# Substitutions in a nanobody against a bacterial MoaD/ThiS family protein

The starting design is a nanobody (VHH) modelled on a bacterial MoaD/ThiS family protein. Nothing here is measured: structures and outcomes alike are computed predictions.

Target sequence: MMARVEVQLPSVFTPIVAGRLAFALEAESLRAAWQALRRERPEVGLHLFDENGELRRHVLCFHNDRNSRWLQGGDAPLRDGDTLLFMQAVSGG

Starting nanobody, numbered sequentially rather than by an antibody scheme: DVQLQASGGGSVQAGGSLRLSCVASQNLPDDVPMGWYRQVPGSQRERVALIVFENTIYAGSVEGRFTISRDNAKNSIYLQMNNLKPEDSAVYYCRADDKREYWGQGTQVTVSS

Computed backbone of the complex, before any changes:
């Protein structure tokens, strides 16, 4: 079942997306959403995912308030109104 | 297991400030997301602020007024709350998102007009 979710990008993407850091996306599951993002927004997906479609080492994705790393099977079904928050977990100096 | 202890709540008039503290029982690495959540009775808990490394995110209703910070030497995160409004009144909880969710006990913030 397709769900409409909100994607939020970190501010470093501002020049890449012309300031549109939040947008809607339709997908059935978290991993389907990642693939849809790679397909529909390749300029964003290039920076979030590796060539295998996995999150890059320093990229985090929160499904609602849970880090996707801790989801069982690394995936979850989506529901209308869910949020996907991407962050870059960079060690700051 | 990690235990989180939140403190610093209290009563304040609108426009006032409070600083919440959350102390973890052990060192949490910078890549463990930590944050503050709040809940009014009868409502769902909402995220107020999140920090991982130097990255922070705030709820729109508090942006510009609240600041989350981390002090690794003290195993602590803080929430500086300025220009408080009555709608900020809630129980505030700190949270760490590691293999499990760890929650502190709440600390009450009450803002009177």
């Amino acid at each position: 079942m397709m769900a409409r979710v909100e994607v939020q990008l970190p501010s470093v993407f501002t020049p890449i997306v012309a300031g549109r850091l939040a947008f809607a996306l339709e997908a059935e599951s978290l991993r389907a959403a990642w693939q849809a993002l790679r397909r529909e927004r390749p300029e964003v997906g290039l920076h979030l995912f590796d060539e295998n479609g996995e999150l890059r080492r320093h990229v985090l994705c929160f499904h609602n308030d849970r880090n996707s790393r801790w989801l069982q099977g690394g995936d979850a079904p989506l529901r209308d109104g869910d949020t996907l928050l991407f962050m870059q977990a960079v060690s700051g100096g | 297991d990690v235990q989180l202890q939140a403190s610093g709540g209290g009563s304040v008039q609108a426009g006032g400030s409070l600083r919440l503290s959350c102390v973890a029982s052990q060192n949490l690495p910078d890549d463990v997301p930590m944050g503050w959540y709040r809940q009014v009775p009868g409502s769902q808990r909402e995220r107020v602020a999140l920090i991982v490394f130097e990255n922070t995110i705030y709820a729109g209703s508090v942006e510009g007024r609240f600041t989350i910070s981390r002090d690794n030497a003290k195993n602590s995160i803080y929430l500086q709350m300025n220009n408080l409004k009555p709608e900020d009144s809630a129980v505030y909880y700190c949270r760490a998102d590691d293999k499990r969710e760890y929650w502190g006990q709440g600390t009450q913030v009450t803002v009177s007009s």

The binder's CDR2, with Pro33 of CDR1, covers the target's strand residues Leu60, Phe62, Leu85 and Met87 and follows its tail from Ala89 to Gly92. CDR3 and the framework residues Tyr37 and Arg47 meet the target's polar Asp65–Asn67 loop and the nearby helix residue Trp70. Each step modifies the template, meaning the best design so far, and is compared with it.

Step 1. P33Y and I57H go in together. The binder's Pro33 rests on target Phe62, and its Ile57 on target Leu85 and Met87. On a quick pass, the pair seems neutral for predicted binding, and the template stays. Tyr33 keeps the Phe62 contact, while His57 keeps Leu85 but loses Met87. Binder Tyr37 gains a hydrogen bond to target Asp65, so small gains and losses may cancel.

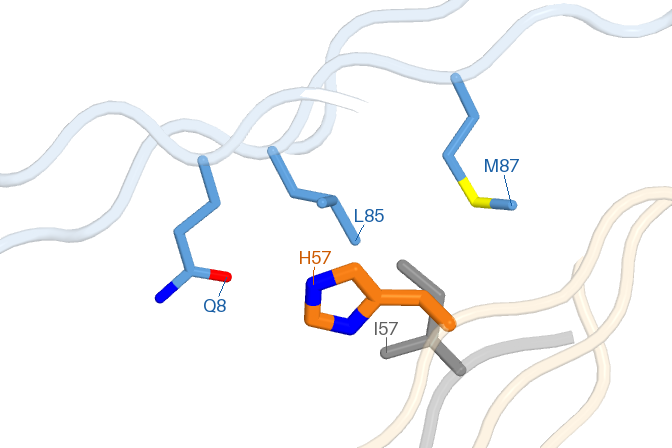
I57H beside target Gln8, Leu85 and Met87, with the old side chain gray, the new one orange and target residues blue. In every panel, a dashed line is a polar contact in that particular model; the text goes by what most predictions agree on, which may be fewer bonds.

Step 2. D97Y replaces a CDR3 aspartate that forms a salt bridge with target Arg66 and a hydrogen bond to the backbone of target Asn67. Per the model, the substitution appears to compromise binding, and it is dropped. Tyr97 only grazes the loop. A large neutral ring probably cannot replace the polar interactions of a short carboxylate here.

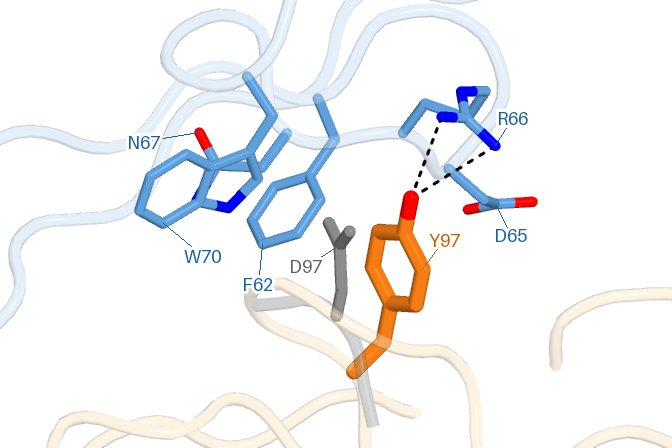
D97Y with target Phe62, Asp65, Arg66, Asn67 and Trp70.

Step 3. F53Y is paired with D97V. Binder Phe53 lies along target Ala89, Val90 and Ser91, and Asp97 holds the same loop as before. The variant's predicted affinity is seemingly lower than the template's, so neither substitution is kept. Tyr53 touches target Leu60 and Ala89 but leaves Val90 and Ser91. Val97 sits against target Asp65 and Arg66 with no way to pair with their charges. Either change could be responsible.

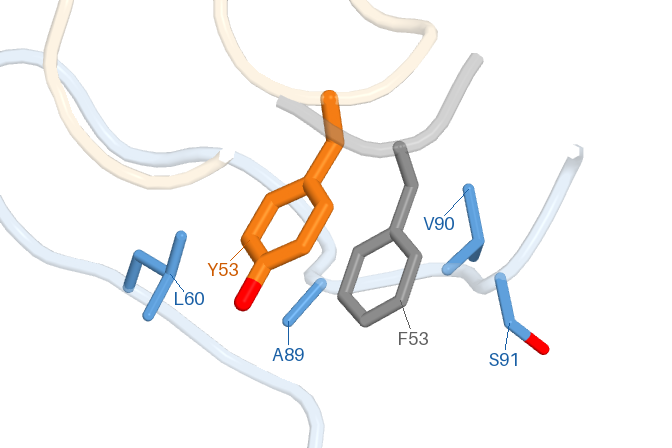
F53Y with target Leu60, Ala89, Val90 and Ser91.

Step 4. R95K alters a CDR3 arginine that leans on target Asp65 and hydrogen-bonds to its backbone, close to the like charge of target Arg66. Tighter binding is computed, and the variant becomes the template. Lys95 keeps the backbone bond without the close approach to Arg66, which suggests that the slimmer side chain eases repulsion. The surroundings also adjust. Binder Pro33 reaches target Leu60, and binder Arg47 and Glu54 bond to the backbones of target Asn64 and Gly92, respectively. The salt bridges of binder Arg47 and Asp97 are lost.

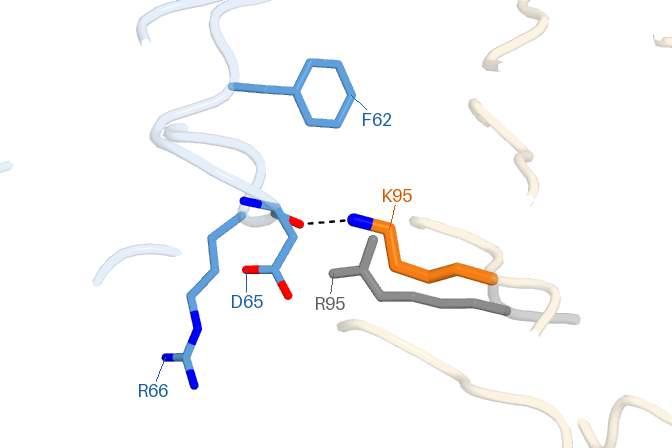
R95K with target Phe62, Asp65 and Arg66.

Step 5. L50D comes with K95R. Binder Leu50 sits on target Phe62 and Met87, and Lys95 bonds to the backbone of target Asp65. Predicted binding is greatly diminished in this mutant, which is discarded. The model cannot place it reliably, so there are no new contacts to read. Arginine at 95 was compatible with the starting pose, so suspicion falls on Asp50, whose charge would be costly to bury against nonpolar side chains.

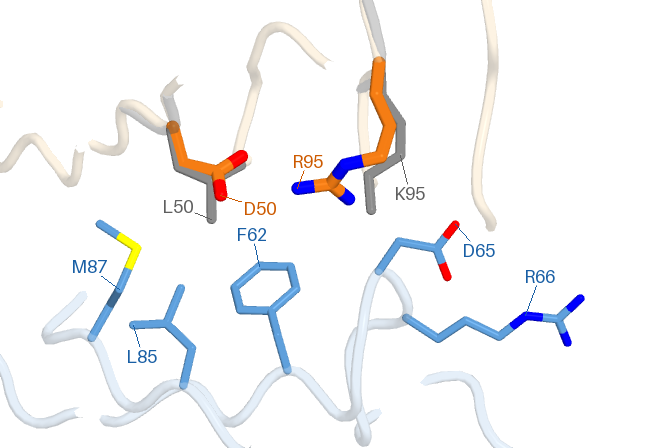
K95R and L50D, laid onto the earlier design's pose, with target Phe62, Asp65, Arg66, Leu85 and Met87.

Step 6. D98L changes a CDR3 aspartate that just brushes target Trp70. With this substitution, the binder is expected to bind worse, and the template stands. Residue 98 now hydrogen-bonds through its backbone to target Arg66 and Trp70, while binder Pro33 loses target Leu60. The contacts do not clearly explain the decline, though the leucine side chain seems to find no useful packing.

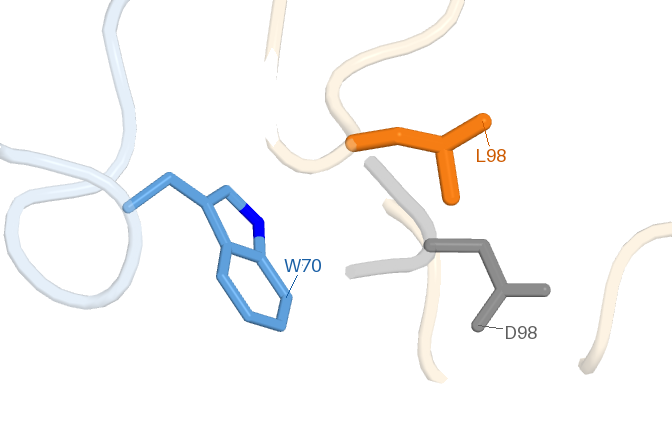
D98L beside target Trp70.

Step 7. D97F and D98E alter neighbouring CDR3 residues. In this template, binder Asp97 lightly touches target Phe62, Asn67 and Trp70, and Asp98 only Trp70. At first pass, the pair seems to hurt predicted binding badly, and it is set aside. No dependable pose emerges. An aromatic ring at 97 also fared poorly in step 2, but the share of Glu98 is unknown.

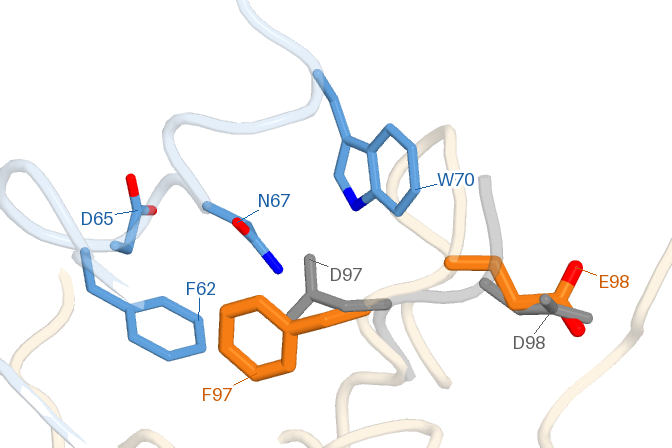
D97F and D98E, laid onto the earlier design's pose, with target Phe62, Asp65, Asn67 and Trp70.

Step 8. P33W is combined with F53L. Binder Pro33 contacts target Leu60 and Phe62, and Phe53 lines the tail from Ala89 to Ser91. Per the model, binding appears severely compromised, and the template is retained. The variant's position on the target is uncertain. Tryptophan may be too large at 33, although tyrosine was tolerated in step 1, or leucine may cover the tail less well than a flat ring.

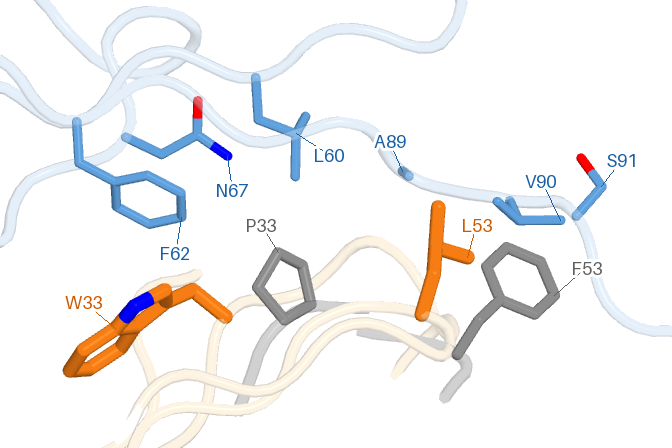
F53L and P33W with target Leu60, Phe62, Asn67, Ala89, Val90 and Ser91.

Step 9. D97I is made alone, at the aspartate that skims target Phe62, Asn67 and Trp70. Predicted affinity is seemingly far lower than the template's, and the substitution is not kept. Again the model settles on no trustworthy pose. The slight contacts of Asp97 do not account for so large an effect. It may help shape CDR3, or simply suit these polar surroundings better than a hydrophobic residue does.

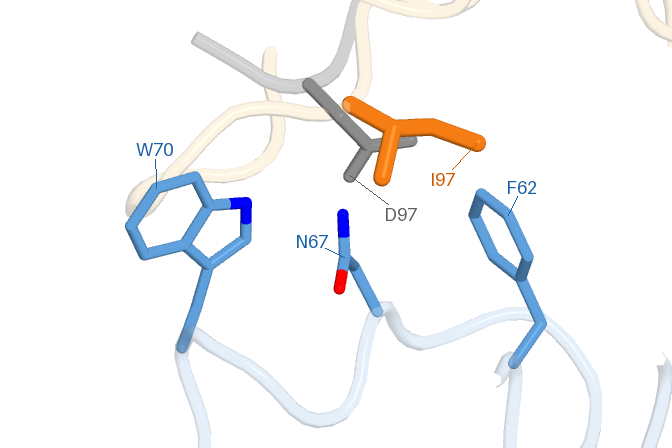
D97I, laid onto the earlier design's pose, with target Phe62, Asn67 and Trp70.

Step 10. I57W and K99P are introduced together. Binder Ile57 rests on target Leu85 and Met87, while Lys99 has only glancing contact with target Trp70. The computed result is tighter binding, and both substitutions enter the template. Trp57 keeps both partners and extends to target Gln8, while Pro99 stays marginal. Binder Arg47 gains a hydrogen bond to target Thr83, the backbone of binder Asp97 bonds to target Trp70, and binder Trp103 meets target Asp65. The broad indole may cover more of the strands and proline may stiffen CDR3, but their effects cannot be separated.

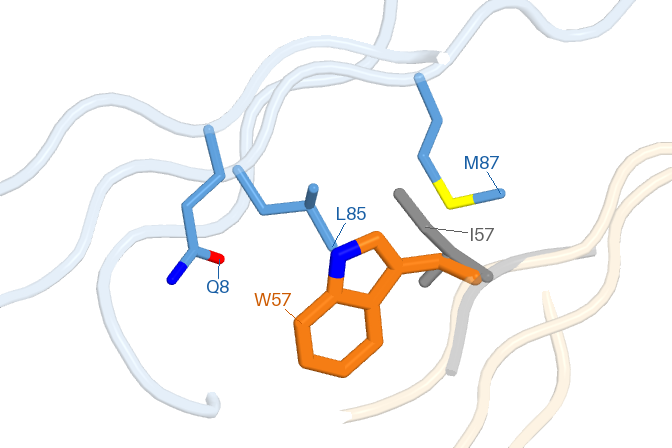
I57W with target Gln8, Leu85 and Met87.

Step 11. D31E accompanies L50I. Binder Asp31 in CDR1 grazes target Ala89, and Leu50 lies on target Phe62 and Met87. Predicted binding is enhanced in this mutant, which becomes the template. Glu31 makes no lasting contact, Ile50 keeps the partners that leucine had, and binder Arg47 adds a hydrogen bond to the Phe62 backbone. Isoleucine's branching may seat this region better, but neither substitution is tested alone.

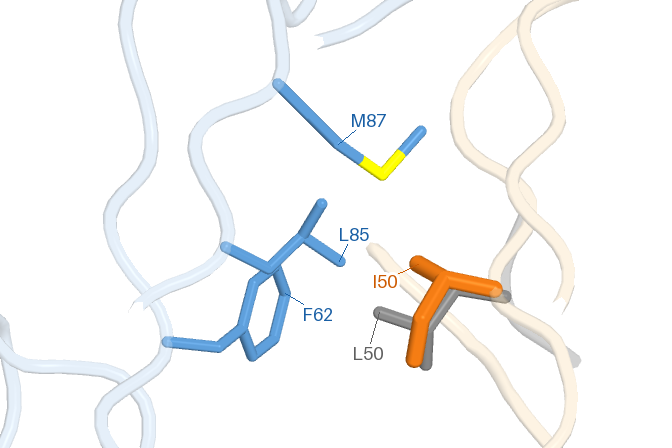
L50I with target Phe62, Leu85 and Met87.

Step 12. I50P replaces the isoleucine on target Phe62 and Met87. With this change, the binder is expected to bind about equally well, so the template keeps Ile50. Pro50 touches only Met87, and several contacts disappear, including the bond from binder Arg47 to the Phe62 backbone. Binder Val52 picks up Met87 and binder Asn55 bonds to the backbone of target Gly93, which may compensate. A compact nonpolar residue seems acceptable here.

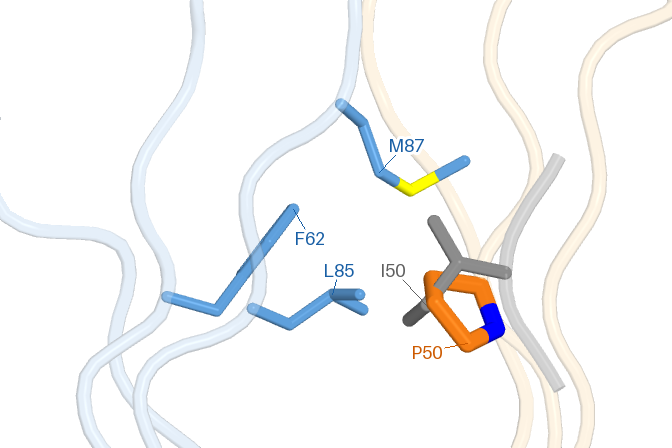
I50P with target Phe62, Leu85 and Met87.

Step 13. F53Y returns, now with D97R. Binder Phe53 lies along target Ala89 to Ser91, and the Asp97 backbone bonds to target Trp70. On a quick pass, the pair seems very damaging to predicted binding, and it is dropped. The pose shifts, leaving Tyr53 without a stable partner. Arg97 meets target Asp65 but also comes close to target Arg66. That repulsion may contribute, as may the loss of the ring's hold on the tail.

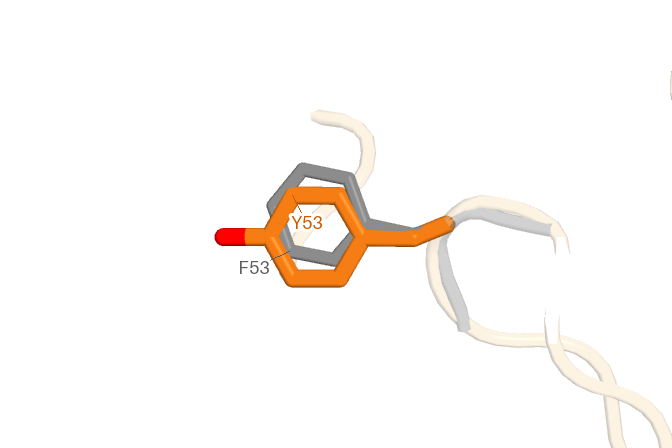
F53Y, with the old binder laid onto the new pose and no target residue near enough to be drawn.

Step 14. I50R is paired with E101D. Binder Ile50 covers target Phe62 and Met87, while Glu101 in CDR3 lies against target Arg66 and Trp70 and forms a salt bridge with the arginine. Per the model, binding appears heavily compromised, and the template is unchanged. Arg50 contacts target Phe62 and Leu85 and bonds to the Asn64 backbone, while binder Arg47 loses its bonds to the Phe62 and Asn64 backbones. Asp101 has no steady partner. The new arginine may displace its neighbour, and aspartate may be too short to reach Arg66.

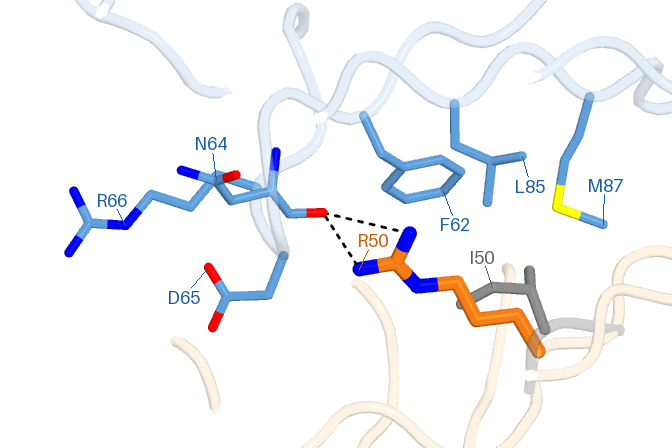
I50R with target Phe62, Asn64, Asp65, Arg66, Leu85 and Met87.

Step 15. I50Y and F53V change the binder residues that cover, respectively, target Phe62 and Met87 and the Ala89–Ser91 tail. Predicted affinity is seemingly much lower than the template's, and both are discarded. The new residues keep the same partners, but binder Arg47 loses its bonds to target Thr83 and the Phe62 backbone, and binder Trp57 loses target Gln8. Tyrosine may crowd its neighbours, and valine offers the tail less surface. Touching the same residues need not mean an equally good fit.

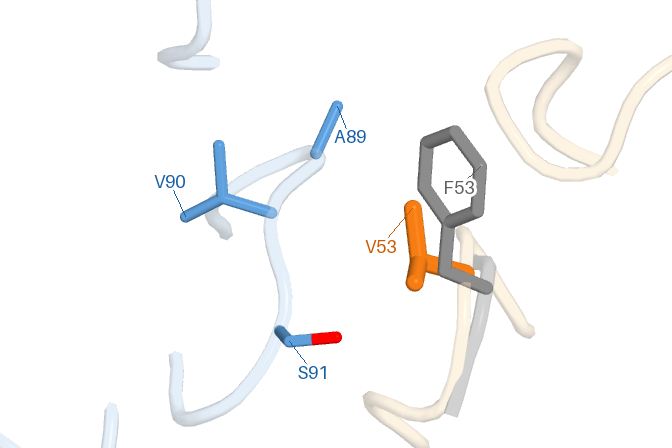
F53V with target Ala89, Val90 and Ser91.

Step 16. E54G and E101V replace a pair of binder glutamates. Glu54 hydrogen-bonds to target Ser91 and the Gly92 backbone, and Glu101 pairs with target Arg66 beside Trp70. Much weaker binding is computed, and the template stays. Neither new residue holds a contact. Binder Arg45 also loses its salt bridge with target Asp65, and binder Ile50 slips off target Phe62. Removing polar anchors from both ends of the site probably loosens the whole interface, though their separate costs are unknown.

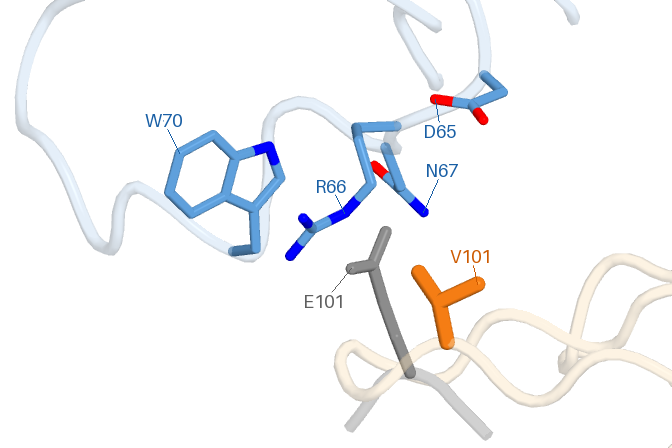
E101V with target Asp65, Arg66, Asn67 and Trp70.

The best design overall comes from step 11 and carries D31E, L50I, I57W, R95K and K99P. It is predicted to bind far better than the starting design, and its interface is modelled with confidence.

Final sequence: DVQLQASGGGSVQAGGSLRLSCVASQNLPDEVPMGWYRQVPGSQRERVAIIVFENTWYAGSVEGRFTISRDNAKNSIYLQMNNLKPEDSAVYYCKADDPREYWGQGTQVTVSS

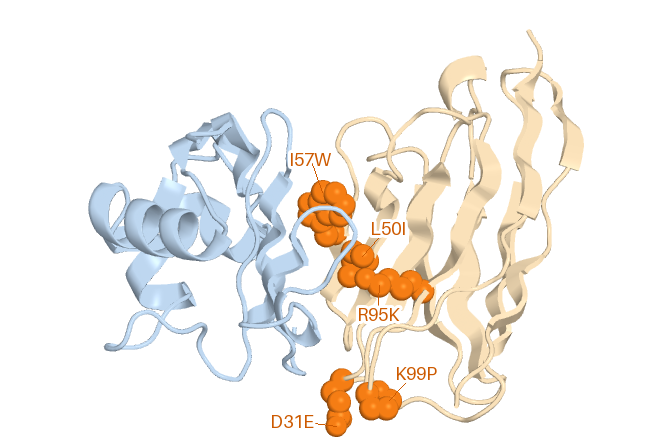
The whole final complex, with the target pale blue, the binder pale orange and the side chains that differ from the start as orange spheres.

On the target's strands, the predictions favor nonpolar cover of Leu60, Phe62, Leu85 and Met87. The binder supplies this with Pro33, Val52, a compact aliphatic residue at 50 and a broad tryptophan at 57 that also reaches target Gln8. Along the target's tail, they favor keeping binder Phe53 for packing, with Glu54 and Asn55 for hydrogen bonds.

Around the target's Asp65–Arg66 loop and Trp70, the favored binder is polar. It has lysine rather than arginine at 95, aspartate at 97 and 98, and a glutamate at 101 long enough to pair with Arg66. The framework contributes too: binder Arg45 pairs with target Asp65, and binder Arg47 hydrogen-bonds to target Gln8, Thr83 and the Phe62 and Asn64 backbones.

The clearest things to avoid are hydrophobic or aromatic replacements at 97 and leucine at 98. On the weaker evidence of paired substitutions, the predictions also disfavor charge or bulk at 50, positive charge crowding target Arg66, and replacing binder Phe53, Glu54 or Glu101.